User: A leucine on one of the target's helices has several binder side chains gathered around it. The target is subunit alpha of the archaeal acetate-CoA ligase [ADP-forming] II, and the minibinder has 93 residues.

Target sequence: MNVAVIGASADRKKYGNKAVRAWIAAGHSVYPVNPKENEIEGIRCYKSISEIPVNVDVATLYLPPSAAVLALDQIAEKKVGLVYVNPGVESPELSAKGKTLKLRLINACSILAAGQDPEKL

Starting binder: NNNWLSEFANEPVYMDDDDLEYVLALAEAMLKRVRRYEDGKISAEEAKEMIRRYEDNVAYLKRVKADDPEKVESIIEKYKEAIEILRKILAKQ

Predicted complex (target, then binder):
């Protein structure tokens, strides 16, 4: 699958970096998104999900709740099939907006969903 | 009408400087994309839907409490410019 890691990080201690490594280890094509980075874990990093040149099957959010609410518009425009809302990203506003946009949001750790152990990354 | 904003209209929205930088980058990417639509490659239904979404985002952004209110206004102005472009596209339909 094509997986967008939204709020990816160059800091290997942060979950936004561990998620990039986890989804690669699970055998997926990974597209990090962070407007402040050109490259993460040796992979081209995109300024927005809109710039990813392929269809995105899964998006995983590693943003603060307030910024995540605004990120949903581009996720909906990209027609992403599934969105993981990781711990610390959830908010009632995010869930309500996701329903309005008809997005499939799953409140879960996407690293565990990829079959990886966050403690070993 | 499933307007997610009306449920939370009285709740404050807090953003720090790092949040605002990310949100500004989202708005810049959005506006760059919308400016390309002047070549007439968007349907009337798509343009109407985008206007609704961006108007909702303007209303949301007006609730933001941040250390840099000028940056919040800059982000709002990018959404307003995108709305104006889309409205001009609709007017040519």
């Amino acid at each position: 699958m094509n997986v967008a890691v939204i709020g990816a990080s160059a800091d290997r201690k942060k979950y936004g970096n561990k998620a990039v490594r986890a989804w690669i280890a699970a055998g997926h094509s990974v597209y990090p998104v962070n407007p402040k980075e050109n490259e993460i874990e040796g992979i081209r990093c995109y300024k927005s999900i809109s710039e990813i040149p392929v269809n995105v099957d899964v998006a995983t959010l590693y943003l603060p709740p307030s910024a995540a609410v605004l990120a949903l518009d581009q996720i909906a425009e990209k027609k992403v099939g599934l969105v993981y809302v990781n711990p610390g990203v959830e908010s009632p506003e995010l869930s309500a907006k996701g329903k309005t946009l008809k997005l499939r949001l799953i409140n879960a750790c996407s690293i565990l969903a990829a079959g990886q152990d966050p403690e070993k990354l | 009408n499933n307007n997610w904003l009306s449920e939370f209209a009285n709740e404050p929205v807090y953003m720090d400087d790092d949040d605002l930088e990310y949100v500004l980058a989202l708005a810049e990417a959005m506006l760059k994309r919308v400016r390309r639509y002047e070549d007439g490659k968007i349907s009337a239904e798509e343009a109407k839907e985008m206007i609704r979404r961006y108007e909702d985002n303007v209303a949301y952004l007006k609730r933001v409490k941040a250390d840099d209110p000028e940056k919040v206004e800059s982000i709002i102005e990018k959404y307003k410019e995108a709305i104006e472009i889309l409205r001009k596209i609709l007017a040519k339909q």

How do they meet?

Advisor: That leucine, the target's Leu70, touches Val23 and Leu26 on the binder's first helix and Asn57, Tyr60 and Leu61 on its second. The binder's N-terminal loop lies alongside, and salt bridges reach the target's Lys36, Glu77 and Glu93. All structures and binding outcomes here are computed estimates, and none has been measured.

User: Is Asn2Gln, in that loop, likely to make the binder stickier?

Advisor: No, likely about unchanged. Asn2 hydrogen-bonds through its backbone to the target's Thr100, whereas Gln2 only grazes it. That bond seems dispensable, and the starting design remains the incumbent.

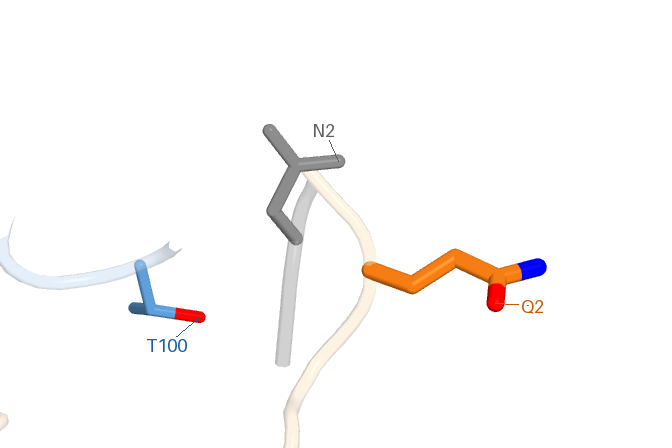
Asn2Gln beside the target's Thr100, with the old side chain gray, the new one orange and target residues blue. Dashes in these pictures mark polar contacts in a single prediction; the discussion ignores those that don't recur across predictions.

User: How does binding shift, if at all, with Val23Leu in the first helix?

Advisor: It is predicted to shift sharply downward. Both residues rest on the target's Ala67 and Leu70, but the binder's Leu26 now loses Leu70, and its Tyr60 loses a hydrogen bond to the target's Ser66 backbone. The longer side chain probably pushes its neighbors away from the surface.

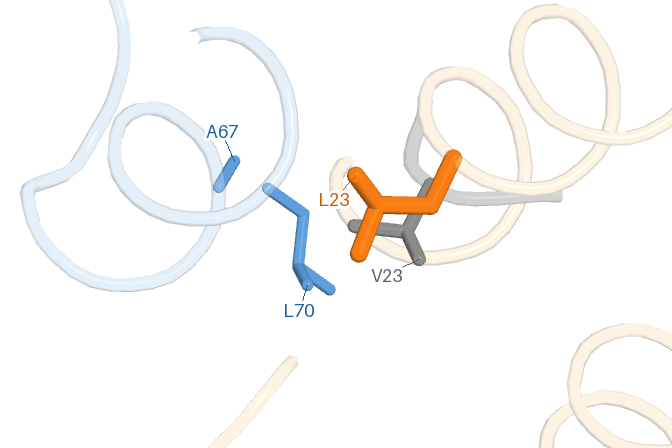
Val23Leu with the target's Ala67 and Leu70.

User: Claim: Leu26Val, a turn further along, binds better than the incumbent. Agree or disagree?

Advisor: Disagree; the prediction is about equal. Valine keeps the backbone hydrogen bond to the target's Gln74 and leans on that residue instead of Leu70 and Ala71. The binder's Tyr22 also picks up the target's Ile6 and Val33, which may compensate. The incumbent stays.

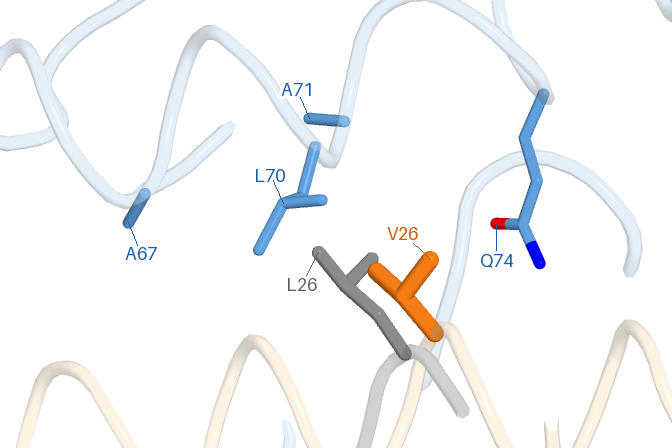
Leu26Val with the target's Ala67, Leu70, Ala71 and Gln74.

User: Is binding gained or reduced with Tyr22Trp, also in the first helix?

Advisor: Gained, by prediction, and this variant becomes the incumbent. Tyrosine touches the target's Pro35 and Leu63; tryptophan keeps both and adds Gly7, Asn34 and Pro64. Its broader ring plausibly covers these proline-bearing loops better, outweighing a lost backbone hydrogen bond from the binder's Tyr14 to the target's Ser66.

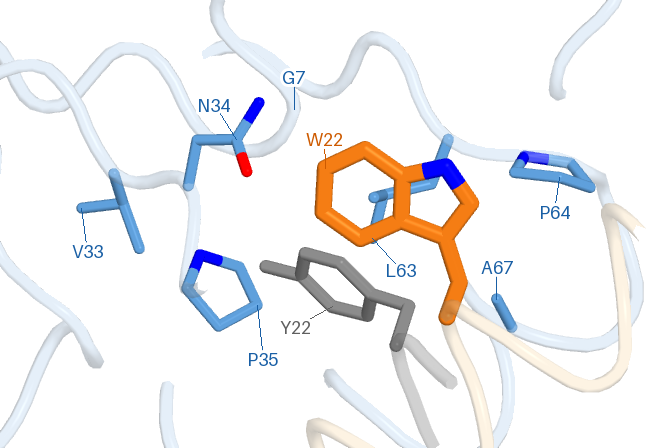
Tyr22Trp among target residues including Gly7, Asn34, Pro35, Leu63 and Pro64.

User: Does Val23His+Lys32Gly, both in the first helix, impair binding?

Advisor: Yes, predicted binding is severely impaired. His23 adds hydrogen bonds to the target's Ser66 and Ala67, and Gly32 gives up only a faint touch on Glu51. Despite new polar contacts elsewhere, the binder's Met15, Asp19 and Leu26 lose their packing on the target's Ser66, Pro64 and Leu70, respectively. Crowding at position 23 would fit, but glycine can also destabilize a helix, so either mutation may contribute.

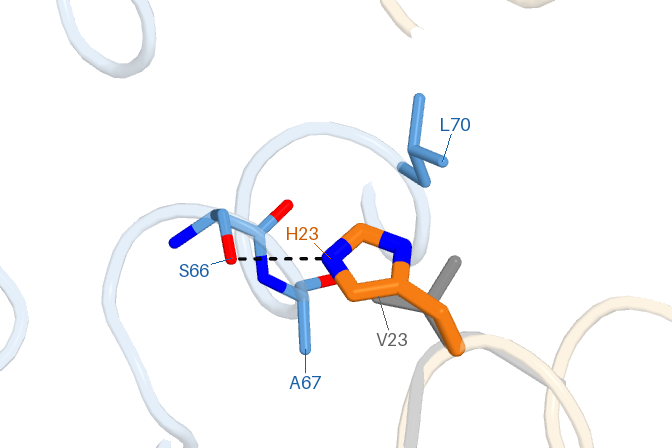
Val23His with the target's Ser66, Ala67 and Leu70.

User: Is Met50Glu+Arg53Ile, in the second helix, likely to make the binder stickier?

Advisor: No, likely far less sticky. Met50 brushes the target's Glu77 and Arg53 lies against its Leu101, while neither replacement holds a contact. The binder's Tyr54 also loses its hydrogen bond to Glu77. Added negative charge near that glutamate may be unfavorable, though the two mutations' effects can't be separated.

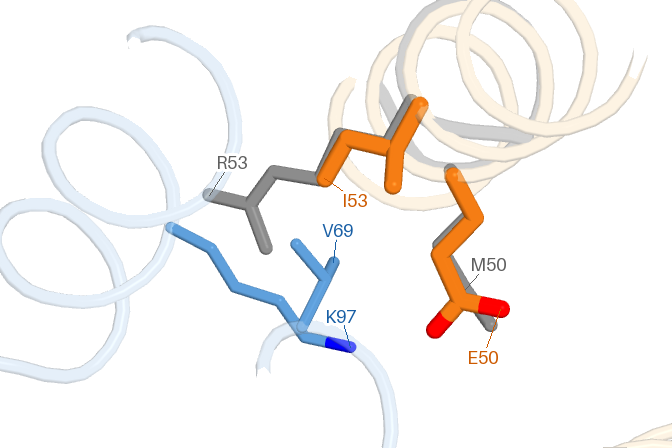
Met50Glu+Arg53Ile near the target's Val69 and Lys97, with the old binder laid onto the new pose.

User: How does binding shift with Tyr54His, in the same helix?

Advisor: It shifts upward in the prediction, making this the incumbent, with Trp22 retained. Tyrosine hydrogen-bonds to the target's Glu77, while histidine has no stable partner on the target. The contacts don't explain the gain.

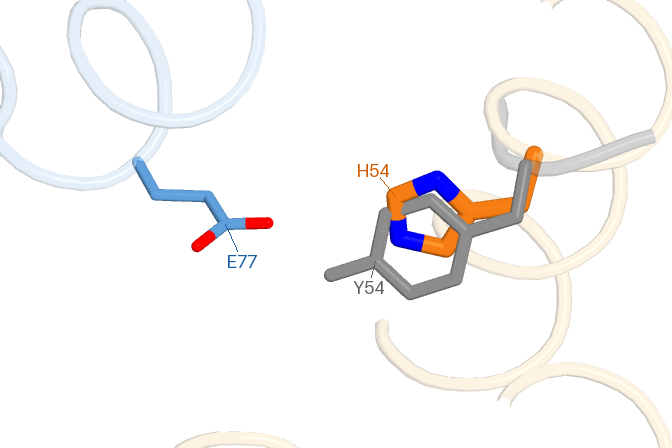
Tyr54His near the target's Glu77.

User: Claim: Asp19Ala+Leu26Ile, in the first helix, beats the incumbent. Agree or disagree?

Advisor: Agree, it is predicted to bind better, and both mutations carry forward. Ala19 touches the target's Pro64, as aspartate does. Ile26 gives up the target's Ala67 but keeps Leu70, Ala71 and the backbone bond to Gln74. The binder's Trp4 and Tyr60 gain packing on the target's Glu93. Removing a charge beside proline may help, as may isoleucine's shape, but neither is tested alone.

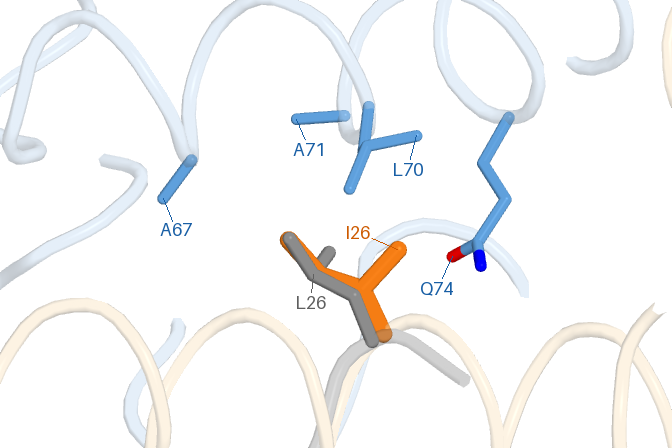
Leu26Ile with the target's Ala67, Leu70, Ala71 and Gln74.

User: Is binding gained or reduced with Arg33Tyr, late in the first helix?

Advisor: Neither; it is computed to be about the same, so the incumbent stands. Arginine's salt bridge to the target's Glu77 gives way to ring packing on Ser50 and Glu77, and the binder's Ile26 loses its bond to the target's Gln74. Packing apparently can substitute for charge pairing here.

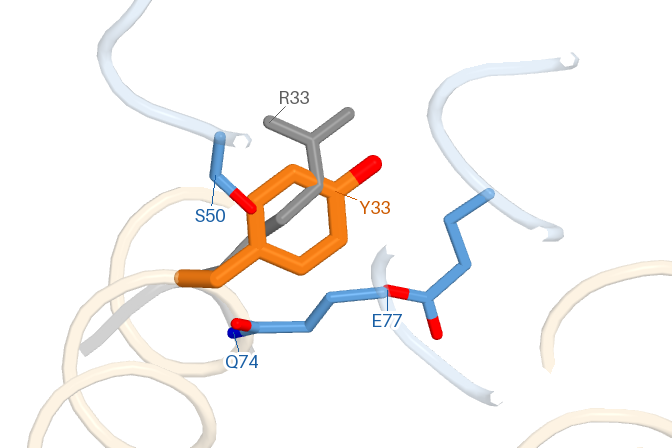
Arg33Tyr with the target's Ser50, Gln74 and Glu77.

User: Does Glu46Lys, in the second helix, impair binding?

Advisor: No; predicted binding stays roughly intact, and the incumbent is kept. Glutamate has no lasting target contact, and lysine scarcely reaches the target's Glu77, probably too little for their opposite charges to matter.

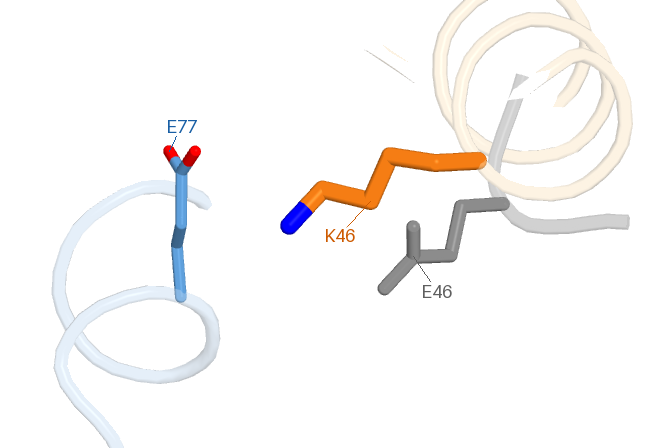
Glu46Lys near the target's Glu77.

User: Is Leu5Tyr+Tyr60Phe, in the loop and second helix, likely to make the binder stickier?

Advisor: No, likely much the same, and neither is kept. Position 5 loses a marginal touch on the target's Glu93. Phe60, lacking the hydroxyl, drops the bond to the target's Ser66 backbone and the packing on Glu93, yet still covers Val69 and Leu70. The binder's Arg63 loses its salt bridge to Glu93, while its Ile26 gains the target's Ala67. The ring at position 60 may matter more than the hydroxyl.

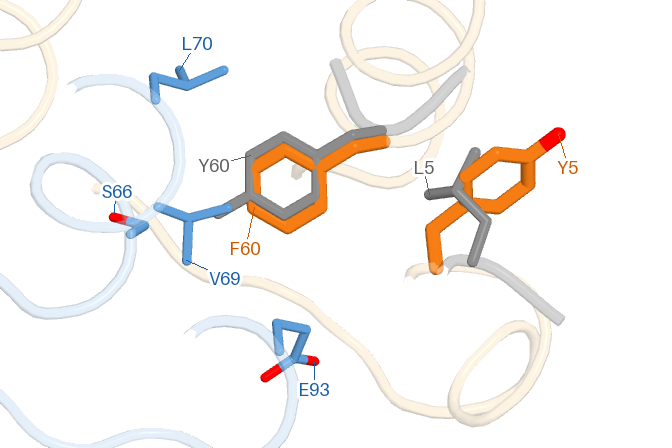
Leu5Tyr+Tyr60Phe with the target's Ser66, Val69, Leu70 and Glu93.

User: How does binding shift with Glu28Asp, in the first helix?

Advisor: It doesn't shift appreciably in the model, so the incumbent remains. The charge is conserved, and neither side chain engages the target.

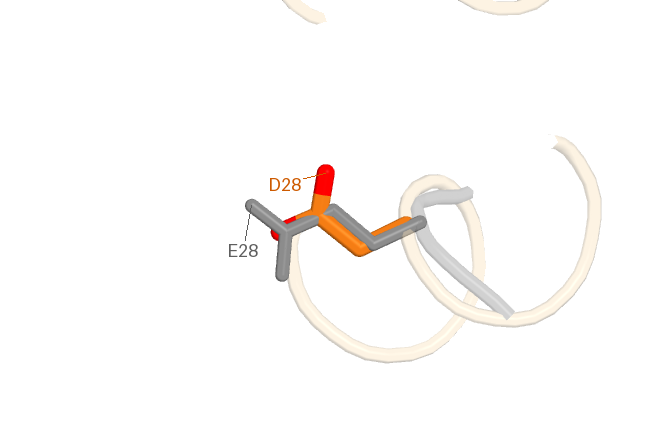
Glu28Asp, with no target residue close enough to be drawn.

User: Claim: Asn57Ser, in the second helix, binds better than the incumbent. Agree or disagree?

Advisor: Disagree; it is predicted to be about equal and isn't adopted. Asparagine touches the target's Leu70 and hydrogen-bonds to Asp73 and Lys97. The shorter serine keeps only the Asp73 bond, suggesting that the other contacts add little.

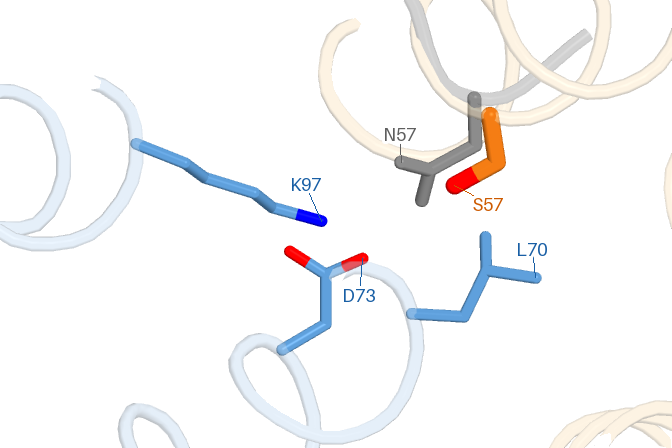
Asn57Ser with the target's Leu70, Asp73 and Lys97.

User: Is binding gained or reduced with Glu7Phe+Asp18Leu, in the loop and first helix?

Advisor: Neither, as modelled, and the incumbent holds. Leu18 settles against the target's Pro64, which aspartate only skims. Position 7 loses a slight touch on the target's Ala96, and the binder's Asn2 loses its bond to the target's Thr100. Small gains and losses may cancel.

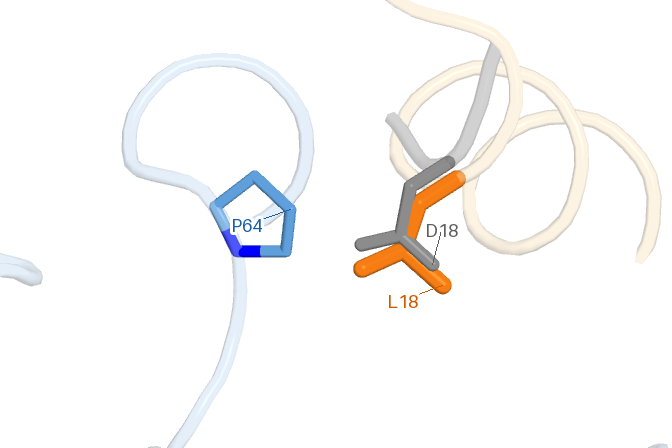
Asp18Leu beside the target's Pro64.

User: Does Phe8Trp, in the loop, impair binding?

Advisor: No; expected binding is essentially intact, with no change of incumbent. Both rings lie on the target's Pro92 and Glu93, and tryptophan also reaches Ala96. This patch seems to accept a larger ring without rewarding it.

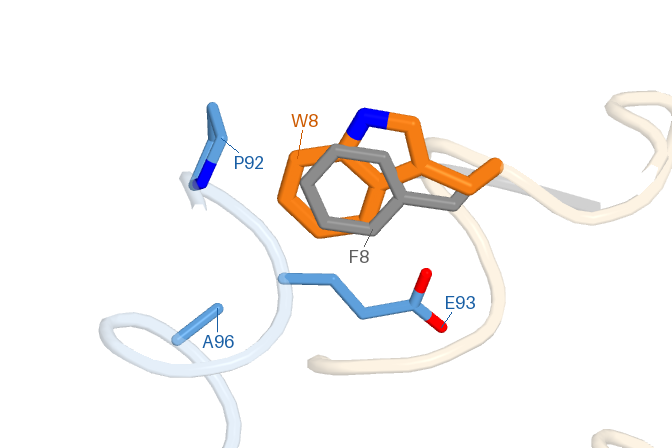
Phe8Trp with the target's Pro92, Glu93 and Ala96.

User: Is Tyr79Lys, in the third helix, likely to make the binder stickier?

Advisor: No, likely less sticky. Tyrosine only just meets the target's Leu70, and lysine makes no steady contact. The binder's Leu61, Tyr60 and Asn2 lose their holds on the target's Leu70, Ser66 backbone and Thr100, respectively, although new packing appears on the target's Asp73 and Gln74. Tyr79 may brace the helices that form the interface.

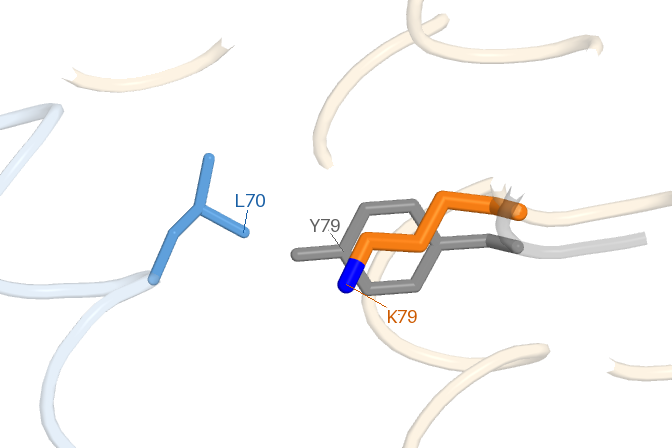
Tyr79Lys near the target's Leu70.

User: How does binding shift with Phe8Lys+Val23Trp, in the loop and first helix?

Advisor: Steeply downward, by prediction. Lys8 keeps the target's Pro92 but loses Glu93. Trp23 retains Ala67 and Leu70 on the target and adds packing and a hydrogen bond at Ser66. Some contacts form elsewhere, but the binder's Trp22 loses the target's Pro64, its Tyr60 loses the Ser66 bond, and its Lys32 loses a salt bridge to the target's Glu51. Bulk at position 23 is again a plausible cause, though Lys8 may share responsibility.

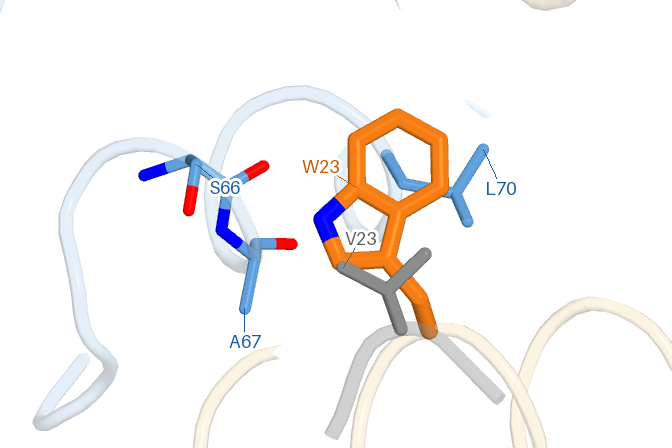
Val23Trp with the target's Ser66, Ala67 and Leu70.

User: Which design comes out best overall?

Advisor: The one carrying Asp19Ala+Tyr22Trp+Leu26Ile+Tyr54His. It is predicted to bind far better than the starting design, with a confidently modelled interface.

Final binder: NNNWLSEFANEPVYMDDDALEWVLAIAEAMLKRVRRYEDGKISAEEAKEMIRRHEDNVAYLKRVKADDPEKVESIIEKYKEAIEILRKILAKQ

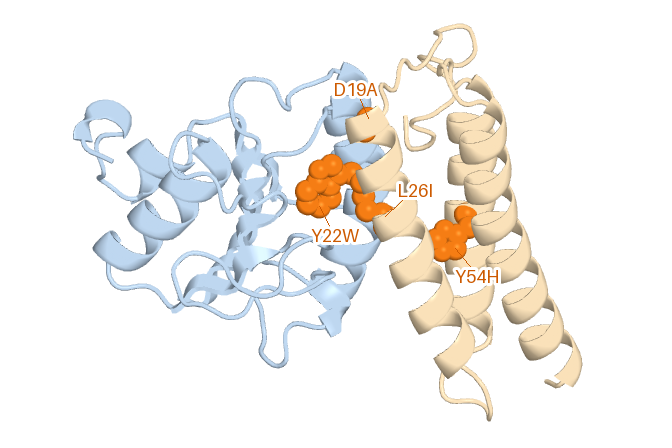
The final complex, with the target pale blue, the binder pale orange and side chains that differ from the start as orange spheres.

User: What does this target want from a binder?

Advisor: The predictions favor close nonpolar packing around the target's Leu70, supplied by the binder's Val23, Ile26, Leu61 and an aromatic ring at position 60, perhaps supported by Tyr79. They favor tryptophan at binder position 22, across the target's Pro35 and Pro64 loops. Ala19 is favored together with Ile26, and histidine over tyrosine at position 54. In the binder's loop, Trp4 and an aromatic residue at position 8 cover the target's surface from Pro92 to Thr100.

Individual polar contacts from binder positions 2, 33, 57 and 60 look negotiable. The predictions argue against lysine at position 79, against Glu50 paired with Ile53, and against enlarging Val23, since every variant with a larger residue there is computed to bind far worse.